# Mutating an antibody Fv against a LysR substrate-binding domain-containing protein

The target was a LysR substrate-binding domain-containing protein from Rhodobacterales, possibly just one domain of it.

Target sequence: MSVEKVIDISISSNFHEFIPSAILRLQYIFPNIKIEVTAEGLTAFGTLEADVPKFEREVIYQIYREKIFHETLPLRQSLYQMLAL

Starting antibody Fv: VH: QVQLVQSGAEVKKPGASVKVSCRASGYIFNRHRISWVRQAPGQGLEWMGWIDPDDGETDYSQKLQGRVTMTTDTSTNTVYMELRTLQSDDTAVYYCARDKPFYLGFYRRYNIDVWGQGTTVTVSS VL: DVVMTQSPLSLPVTLGQPASISCRSSQSLVDDFGEIFLNWFQQGPGQSPRRLIYKGSHRASGVPDRFSGSGSGTDFTLKISRVEAEDVGVYYCMQNFQTPYTFGGGTKVEIK

Co-folded model of the target and the binder:
Amino acid sequence: MSVEKVIDISISSNFHEFIPSAILRLQYIFPNIKIEVTAEGLTAFGTLEADVPKFEREVIYQIYREKIFHETLPLRQSLYQMLAL
Amino acid sequence: QVQLVQSGAEVKKPGASVKVSCRASGYIFNRHRISWVRQAPGQGLEWMGWIDPDDGETDYSQKLQGRVTMTTDTSTNTVYMELRTLQSDDTAVYYCARDKPFYLGFYRRYNIDVWGQGTTVTVSS
Amino acid sequence: DVVMTQSPLSLPVTLGQPASISCRSSQSLVDDFGEIFLNWFQQGPGQSPRRLIYKGSHRASGVPDRFSGSGSGTDFTLKISRVEAEDVGVYYCMQNFQTPYTFGGGTKVEIK
Repeated sequence: MSVEKVIDISISSNFHEFIPSAILRLQYIFPNIKIEVTAEGLTAFGTLEADVPKFEREVIYQIYREKIFHETLPLRQSLYQMLAL
Repeated sequence: QVQLVQSGAEVKKPGASVKVSCRASGYIFNRHRISWVRQAPGQGLEWMGWIDPDDGETDYSQKLQGRVTMTTDTSTNTVYMELRTLQSDDTAVYYCARDKPFYLGFYRRYNIDVWGQGTTVTVSS
Repeated sequence: DVVMTQSPLSLPVTLGQPASISCRSSQSLVDDFGEIFLNWFQQGPGQSPRRLIYKGSHRASGVPDRFSGSGSGTDFTLKISRVEAEDVGVYYCMQNFQTPYTFGGGTKVEIK
């Protein structure tokens, strides 16, 4: 266990809808970190073994990944149908 | 709780320099920028520049380029703003303000959210 | 530099009545993602500014819901639905779309 930290991450409103889905993945990746949705984005509480910048990058990545996954869904569904998957 | 506590009032003569400190608490110091904003008596607000404590990067307003220097001391969570070659029209209240990052995809933008109490600097002969 | 123009410069209001403050920018404050880079600050007499509204319409923590921000592009409005005695002070809009950050000239709200 390392230092307890409170991490406040502000996210553009355009990405807020993807935060809940990203949190599900983040809780798996960081099981000892409690993450709560806030009006500006999210707040994380807990003990980090890695530095704060690494945690922030992972949060940003997971949110962006959810947005891209959501936005490409129609194309991916069309491709799956063409490949009879 | 996020707090920015500034050094006390200063009285200076024209041609001198002033160095104002801004001590931050209640957040992760090197993950946020500090902007400096000044307000001449009875006037509006004028942005002076920001400093990023993570790497010491700065952006100064063109009006003050060459006269202003911002530095940090990460061991004390303190930002310093030094204004040189003072003139009477530099008389103002000087504020530090936290410039908080927010993320637009992978891009980082900033916005001022918390202000210090202000430091009065009076330049008189 | 982005020029910010506020009106009115002085706004005497009757206690309990609405107030409206206008802010215009010399260029759009909306980026390609639709994010709005316009903020409102309140400065009480002898006090430092405090954040009221960010991103055009989002109330900062602890700001009463009688304050609201609206607008997009170049035209923005701060509204106070019912002015209270503690609302006296100067209100500033600020753009953070690009550096240098620039402020409107301020609107002094007074109880008449």

Binder residues are marked HC (heavy chain) or LC (light chain), and unmarked residues belong to the target. Numbering runs sequentially along each chain, not by an antibody scheme. Every structure and binding outcome here was predicted by computation, not measured.

## The site

The site combined a strand and loop, from Val6 to Ser12, with helical residues including Phe15, Glu56, Ile60 and Tyr64. Another loop supplied the acidic Glu40.

In the starting model, the third heavy-chain binding loop, CDR-H3, lay against the strand. There, HC Tyr103 formed backbone-to-backbone hydrogen bonds with Ser10 and Ser12, packed against Ile9, Ile11 and Ile60, and hydrogen-bonded to Glu56. The light chain reached Ser12, Ser13, Asn14 and Glu40.

## Trial 1: HC Tyr103→Lys/Leu104→Ile

With HC Tyr103→Lys/Leu104→Ile, computed binding went down sharply, and no reliable pose emerged. A charged side chain replaced the ring among the target's isoleucines, plausibly a poor match, although reshaping HC Leu104 beside Ser12 may also have mattered.

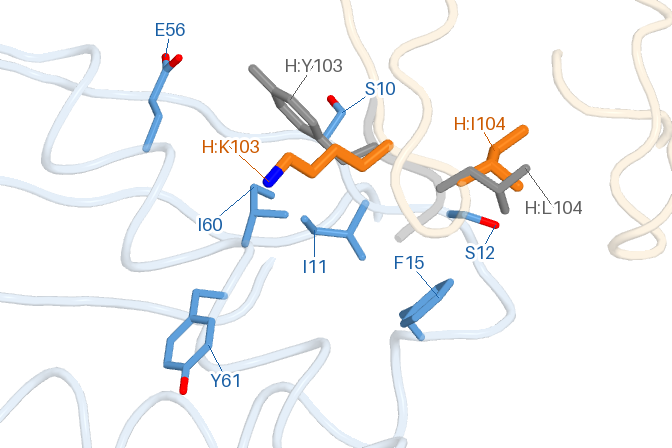
HC Tyr103→Lys/Leu104→Ile overlaid on the earlier pose near Ser12 and Ile60, with old side chains gray, new ones orange and target residues blue. The close-ups each come from a single predicted structure, whose polar contacts are dashed; the description keeps to bonds found in a majority of the models.

## Trial 2: HC Tyr103→Met/LC Tyr54→Phe

The HC Tyr103→Met/LC Tyr54→Phe variant was expected to be a much weaker binder. Its placement was uncertain. Methionine is hydrophobic but lacks a flat, rigid ring, while LC Tyr54, which had rested against Glu40, lost its hydroxyl. Either could have contributed.

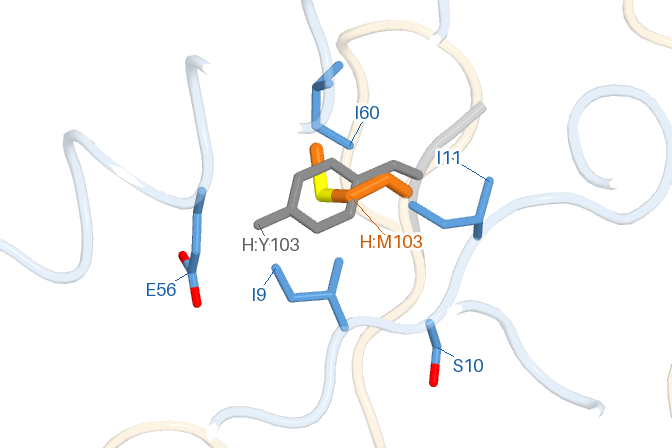
HC Tyr103→Met with Ile9, Ile11 and Ile60.

## Trial 3: HC Tyr103→Phe

HC Tyr103→Phe left computed binding about level and was not kept. Phenylalanine preserved the isoleucine packing and backbone hydrogen bonds, and lay against Glu56 instead of hydrogen-bonding to it. The hydroxyl therefore seemed dispensable.

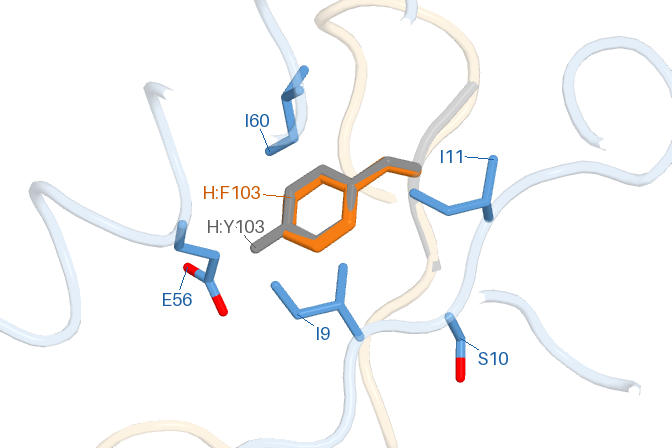
HC Tyr103→Phe with Ile9, Glu56 and Ile60.

## Trial 4: HC Ile28→Lys/Tyr103→Ala

Computed binding fell steeply after HC Ile28→Lys/Tyr103→Ala, leaving no trustworthy complex. Alanine probably could not fill the space the ring had occupied, but the variant also put a charge where HC Ile28 had touched Val52.

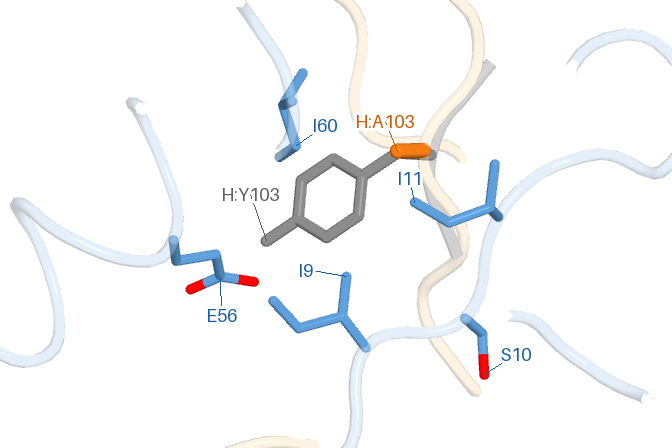
HC Tyr103→Ala with Ile9, Ile11 and Ile60.

## Trial 5: HC Tyr103→Arg/Gly105→Arg

HC Tyr103→Arg/Gly105→Arg sent computed binding far down, with no dependable pose. HC Gly105 had only grazed Phe15, Ile60 and Tyr64. Two long, charged side chains likely suited this largely hydrophobic patch poorly.

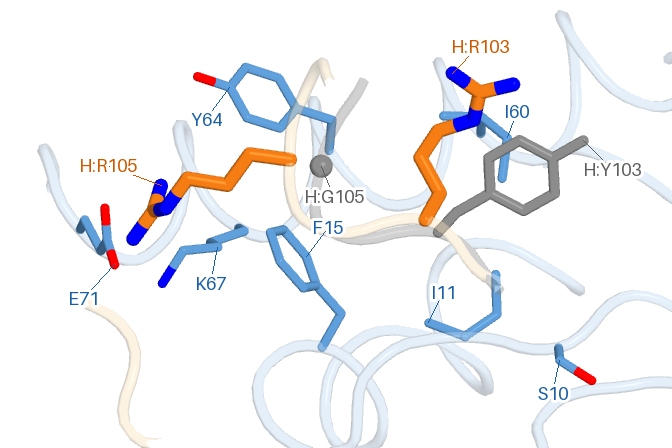
HC Tyr103→Arg/Gly105→Arg overlaid on the earlier pose near Phe15, Ile60 and Tyr64.

## Trial 6: LC Phe33→Tyr

LC Phe33→Tyr made little difference to computed binding, so the start remained the running best. Both residues shared a backbone hydrogen bond with Asn14, and the added hydroxyl found no new partner on the target.

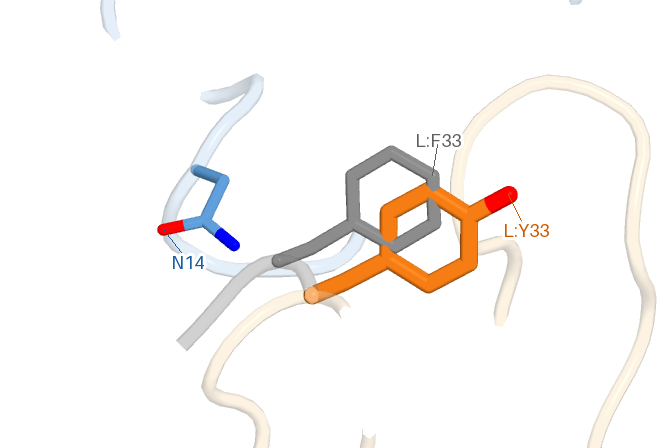
LC Phe33→Tyr beside Asn14.

## Trial 7: HC Tyr103→Thr/Gly105→Leu

A far weaker binder was expected from HC Tyr103→Thr/Gly105→Leu, and its contacts could not be assigned. The pair removed bulk from among the isoleucines and added it near Phe15 and Tyr64, perhaps spoiling the loop's fit in both places.

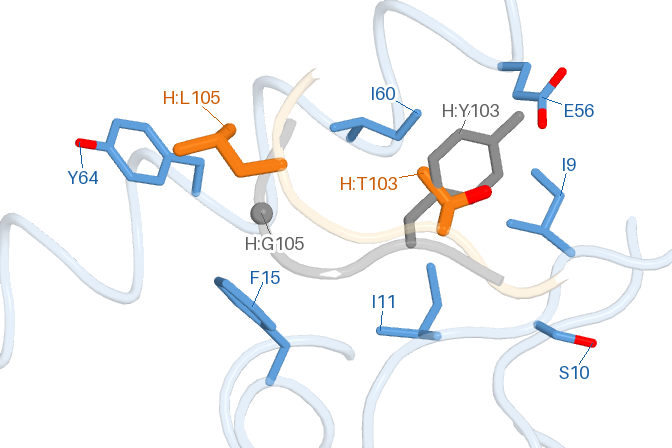
HC Tyr103→Thr/Gly105→Leu with Ile11, Phe15, Ile60 and Tyr64.

## Trial 8: HC Pro101→Thr/Asn111→Glu

Computed binding went up with HC Pro101→Thr/Asn111→Glu, which became the running best. The contacts did not readily explain why. Threonine, like proline, only brushed Ser10. HC Asn111 had lacked a steady contact, and its replacement brought a negative charge close to Glu40. Elsewhere, HC Tyr103 gained packing against Glu56, but HC Lys100 lost its salt bridge to Asp8.

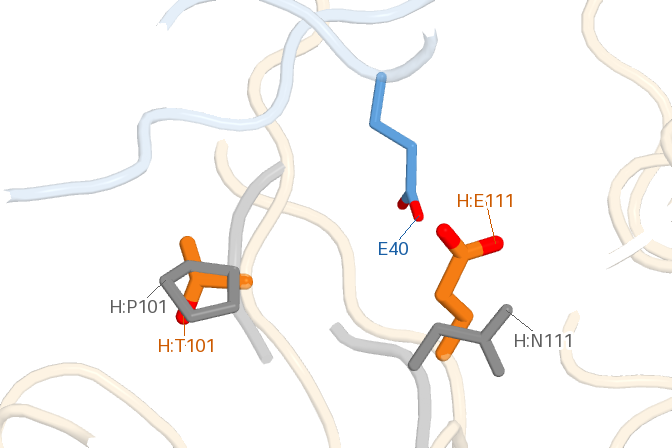
HC Pro101→Thr/Asn111→Glu with Glu40.

## Trial 9: HC Tyr103→Phe/Phe106→Leu

The HC Tyr103→Phe/Phe106→Leu variant was expected to be a stronger binder, and both mutations were carried forward. HC Phe103 kept the packing and backbone bonds while giving up the hydrogen bond to Glu56, which gained a salt bridge from HC Arg108. HC Leu106 touched only Tyr64, whereas the larger ring had also reached Ile60 and Tyr61. The new charge pairing may have outweighed those losses.

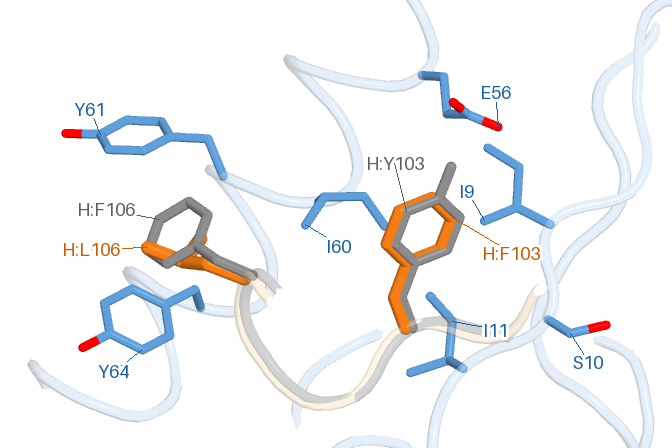
HC Tyr103→Phe/Phe106→Leu with Glu56, Ile60, Tyr61 and Tyr64.

## Trial 10: HC Arg31→Thr

HC Arg31→Thr lowered computed binding. In the running best, this arginine lay against Ile7, hydrogen-bonded to the Asp8 backbone and formed a salt bridge with Glu56. Threonine scarcely reached Ile7, suggesting that the position benefited from length and positive charge.

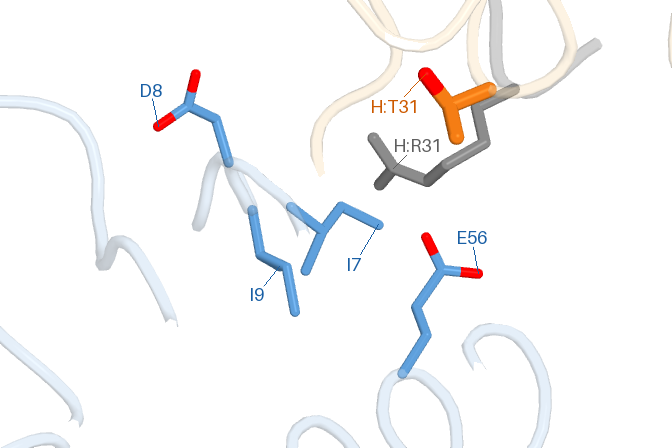
HC Arg31→Thr with Ile7, Asp8 and Glu56.

## Trial 11: HC Arg31→Tyr/LC Phe33→Leu

With HC Arg31→Tyr/LC Phe33→Leu, computed binding went down. Tyrosine packed against Ile7 and Val52 but replaced neither of arginine's polar contacts. LC Leu33 retained the backbone bond with Asn14, making the missing arginine the likelier, though unproven, cause.

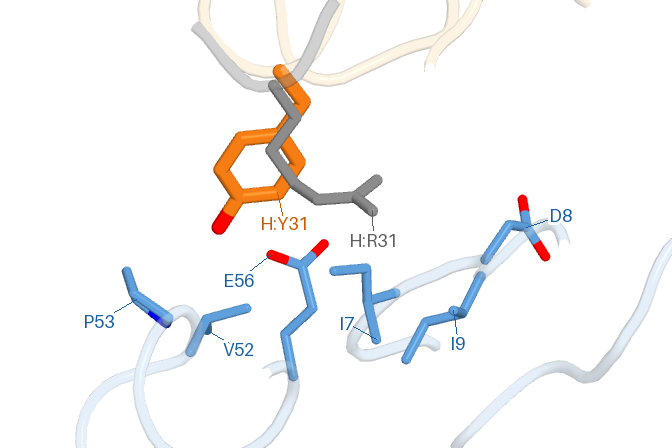
HC Arg31→Tyr with Ile7, Val52 and Glu56.

## Trial 12: HC Arg31→Asn/Phe102→Ser

HC Arg31→Asn/Phe102→Ser was expected to give a much weaker binder, and no convincing pose was found. The pair removed both a charge facing Glu56 and a ring covering Ser10 and Ser12. Small, neutral side chains probably could not stand in for them.

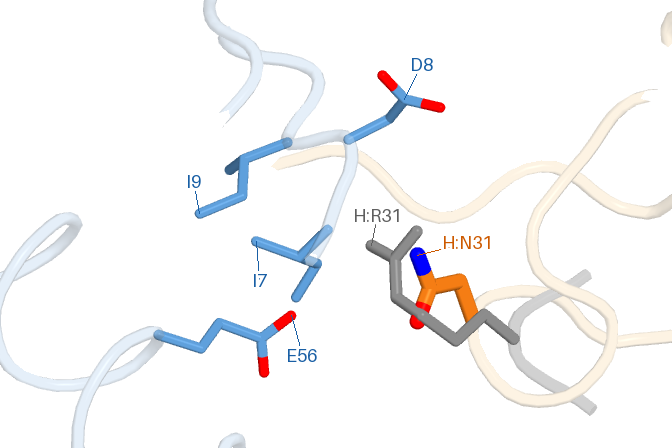
HC Arg31→Asn with Ile7, Asp8 and Glu56.

## Trial 13: HC Gly105→Ser

On its own, HC Gly105→Ser drove computed binding far down and left the pose unresolved. Glycine had made only glancing contact with Phe15, Ile60 and Tyr64, yet even a small side chain was costly. The loop may have needed glycine's close approach or unusual backbone angles, which would also fit the arginine and leucine variants.

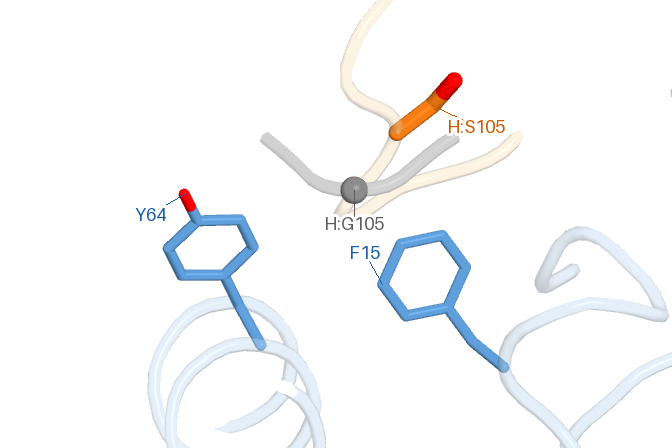
HC Gly105→Ser overlaid on the earlier pose near Phe15 and Tyr64.

## Trial 14: LC Tyr54→Ala/Lys55→Leu

Computed binding dropped with LC Tyr54→Ala/Lys55→Leu. Alanine lost tyrosine's packing against Glu40, while leucine, like lysine, only skimmed Ser12. Hydrogen bonds from HC Lys100 to Ser10 and LC Phe33 to Asn14 also disappeared. New HC Ile28 contacts with Val6 and Asp8 apparently did not compensate.

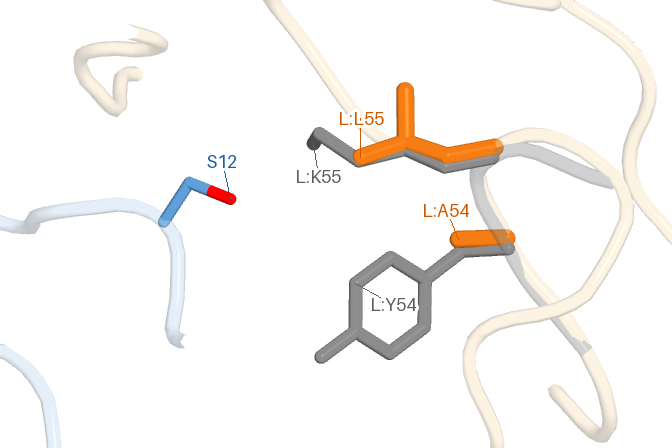
LC Tyr54→Ala/Lys55→Leu near Ser12, with the old binder overlaid on the new pose.

## Trial 15: HC Phe103→Asn/Gly105→Trp

The HC Phe103→Asn/Gly105→Trp variant was expected to be a far weaker binder and could not be placed reliably. A small polar group replaced the ring among the isoleucines, and the largest side chain replaced glycine near Phe15. Either might have disrupted the fit.

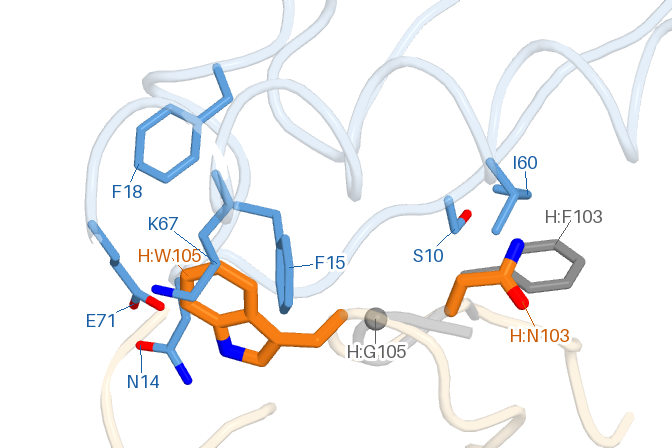
HC Phe103→Asn/Gly105→Trp overlaid on the earlier pose near Ser10, Phe15 and Ile60.

## Trial 16: HC Leu104→Asp

After HC Leu104→Asp, computed binding went up sharply, and the variant became the running best. Leucine had rested against Ser12 and Phe15. Aspartate stayed against Ser12 and added a hydrogen bond to it, suggesting that this polar spot preferred an acceptor to a hydrocarbon.

LC Phe33 also gained packing against Tyr64, and HC Glu111 no longer sat close to Glu40. These shifts may have helped offset two lost contacts, HC Phe103 with Ile11 and HC Arg31 with the Asp8 backbone.

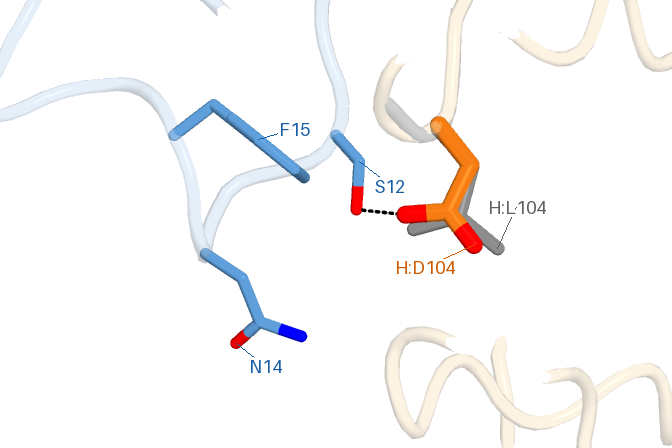
HC Leu104→Asp with Ser12, Asn14 and Phe15.

## Trial 17: HC Leu106→Phe

Computed binding held roughly steady with HC Leu106→Phe, so leucine stayed. Both side chains packed against Tyr64, and the restored ring offered no evident advantage.

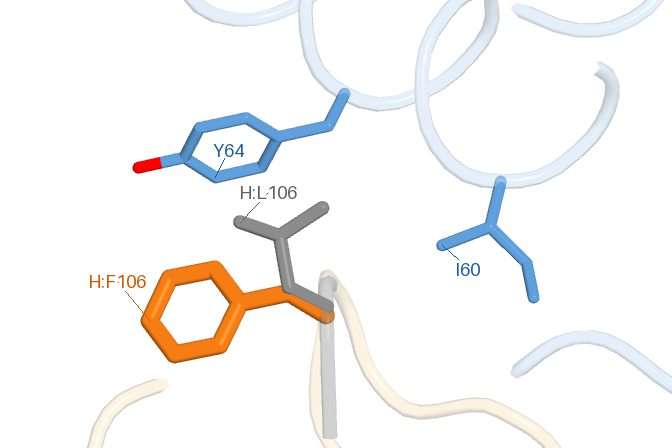
HC Leu106→Phe with Ile60 and Tyr64.

## Trial 18: HC Arg31→Lys/LC Glu35→Arg

HC Arg31→Lys/LC Glu35→Arg brought computed binding down steeply. Lysine kept the Ile7 contact but, despite its charge, missed the Glu56 salt bridge. LC Glu35 had hydrogen-bonded to Ser12, whereas arginine found no steady partner. HC Asp104 also lost its bond to Ser12, and LC Phe33 its contacts with Asn14 and Phe15. The disturbance seemed to spread through the interface, though neither mutation was tested alone.

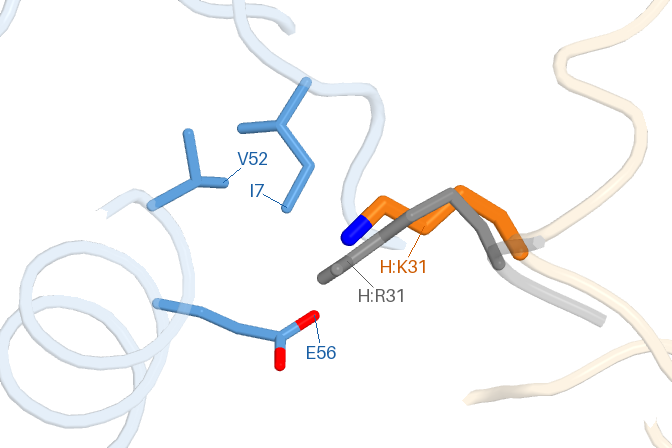
HC Arg31→Lys with Ile7, Val52 and Glu56.

## The final design

The overall best came from trial 16 and carried HC Pro101→Thr/Tyr103→Phe/Leu104→Asp/Phe106→Leu/Asn111→Glu, with the light chain unchanged. It was expected to be a much stronger binder than the start, and its interface was predicted with confidence.

Final sequence: VH: QVQLVQSGAEVKKPGASVKVSCRASGYIFNRHRISWVRQAPGQGLEWMGWIDPDDGETDYSQKLQGRVTMTTDTSTNTVYMELRTLQSDDTAVYYCARDKTFFDGLYRRYEIDVWGQGTTVTVSS VL: DVVMTQSPLSLPVTLGQPASISCRSSQSLVDDFGEIFLNWFQQGPGQSPRRLIYKGSHRASGVPDRFSGSGSGTDFTLKISRVEAEDVGVYYCMQNFQTPYTFGGGTKVEIK

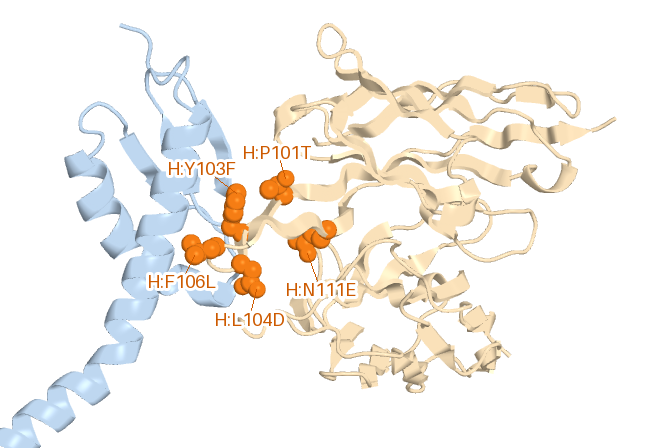
The final complex, with the target pale blue, the binder pale orange and side chains that differ from the start as orange spheres.

## What this target wants from a binder

The predictions favored an interface centered on CDR-H3. At HC 103, that meant phenylalanine or tyrosine against Ile9 and Ile60, with its backbone paired to Ser10 and Ser12. Next came aspartate at HC 104, hydrogen-bonding to Ser12, and glycine at HC 105. Either leucine or phenylalanine served at HC 106 against Tyr64.

Around this core, the favored model paired HC Arg31 and HC Arg108 with Glu56, and HC Lys100 with Glu40. HC Phe102 covered Ser10, LC Glu35 bonded to Ser12, and LC Phe33 met Phe15 and Tyr64. HC Thr101 and HC Glu111 were favored as a pair, for unclear reasons.

The predictions argued against replacing HC Gly105, even with serine, or HC Arg31. They also disfavored every variant with a nonaromatic HC 103, and those lacking HC Phe102, LC Glu35 or LC Tyr54, although these changes always came with a second mutation.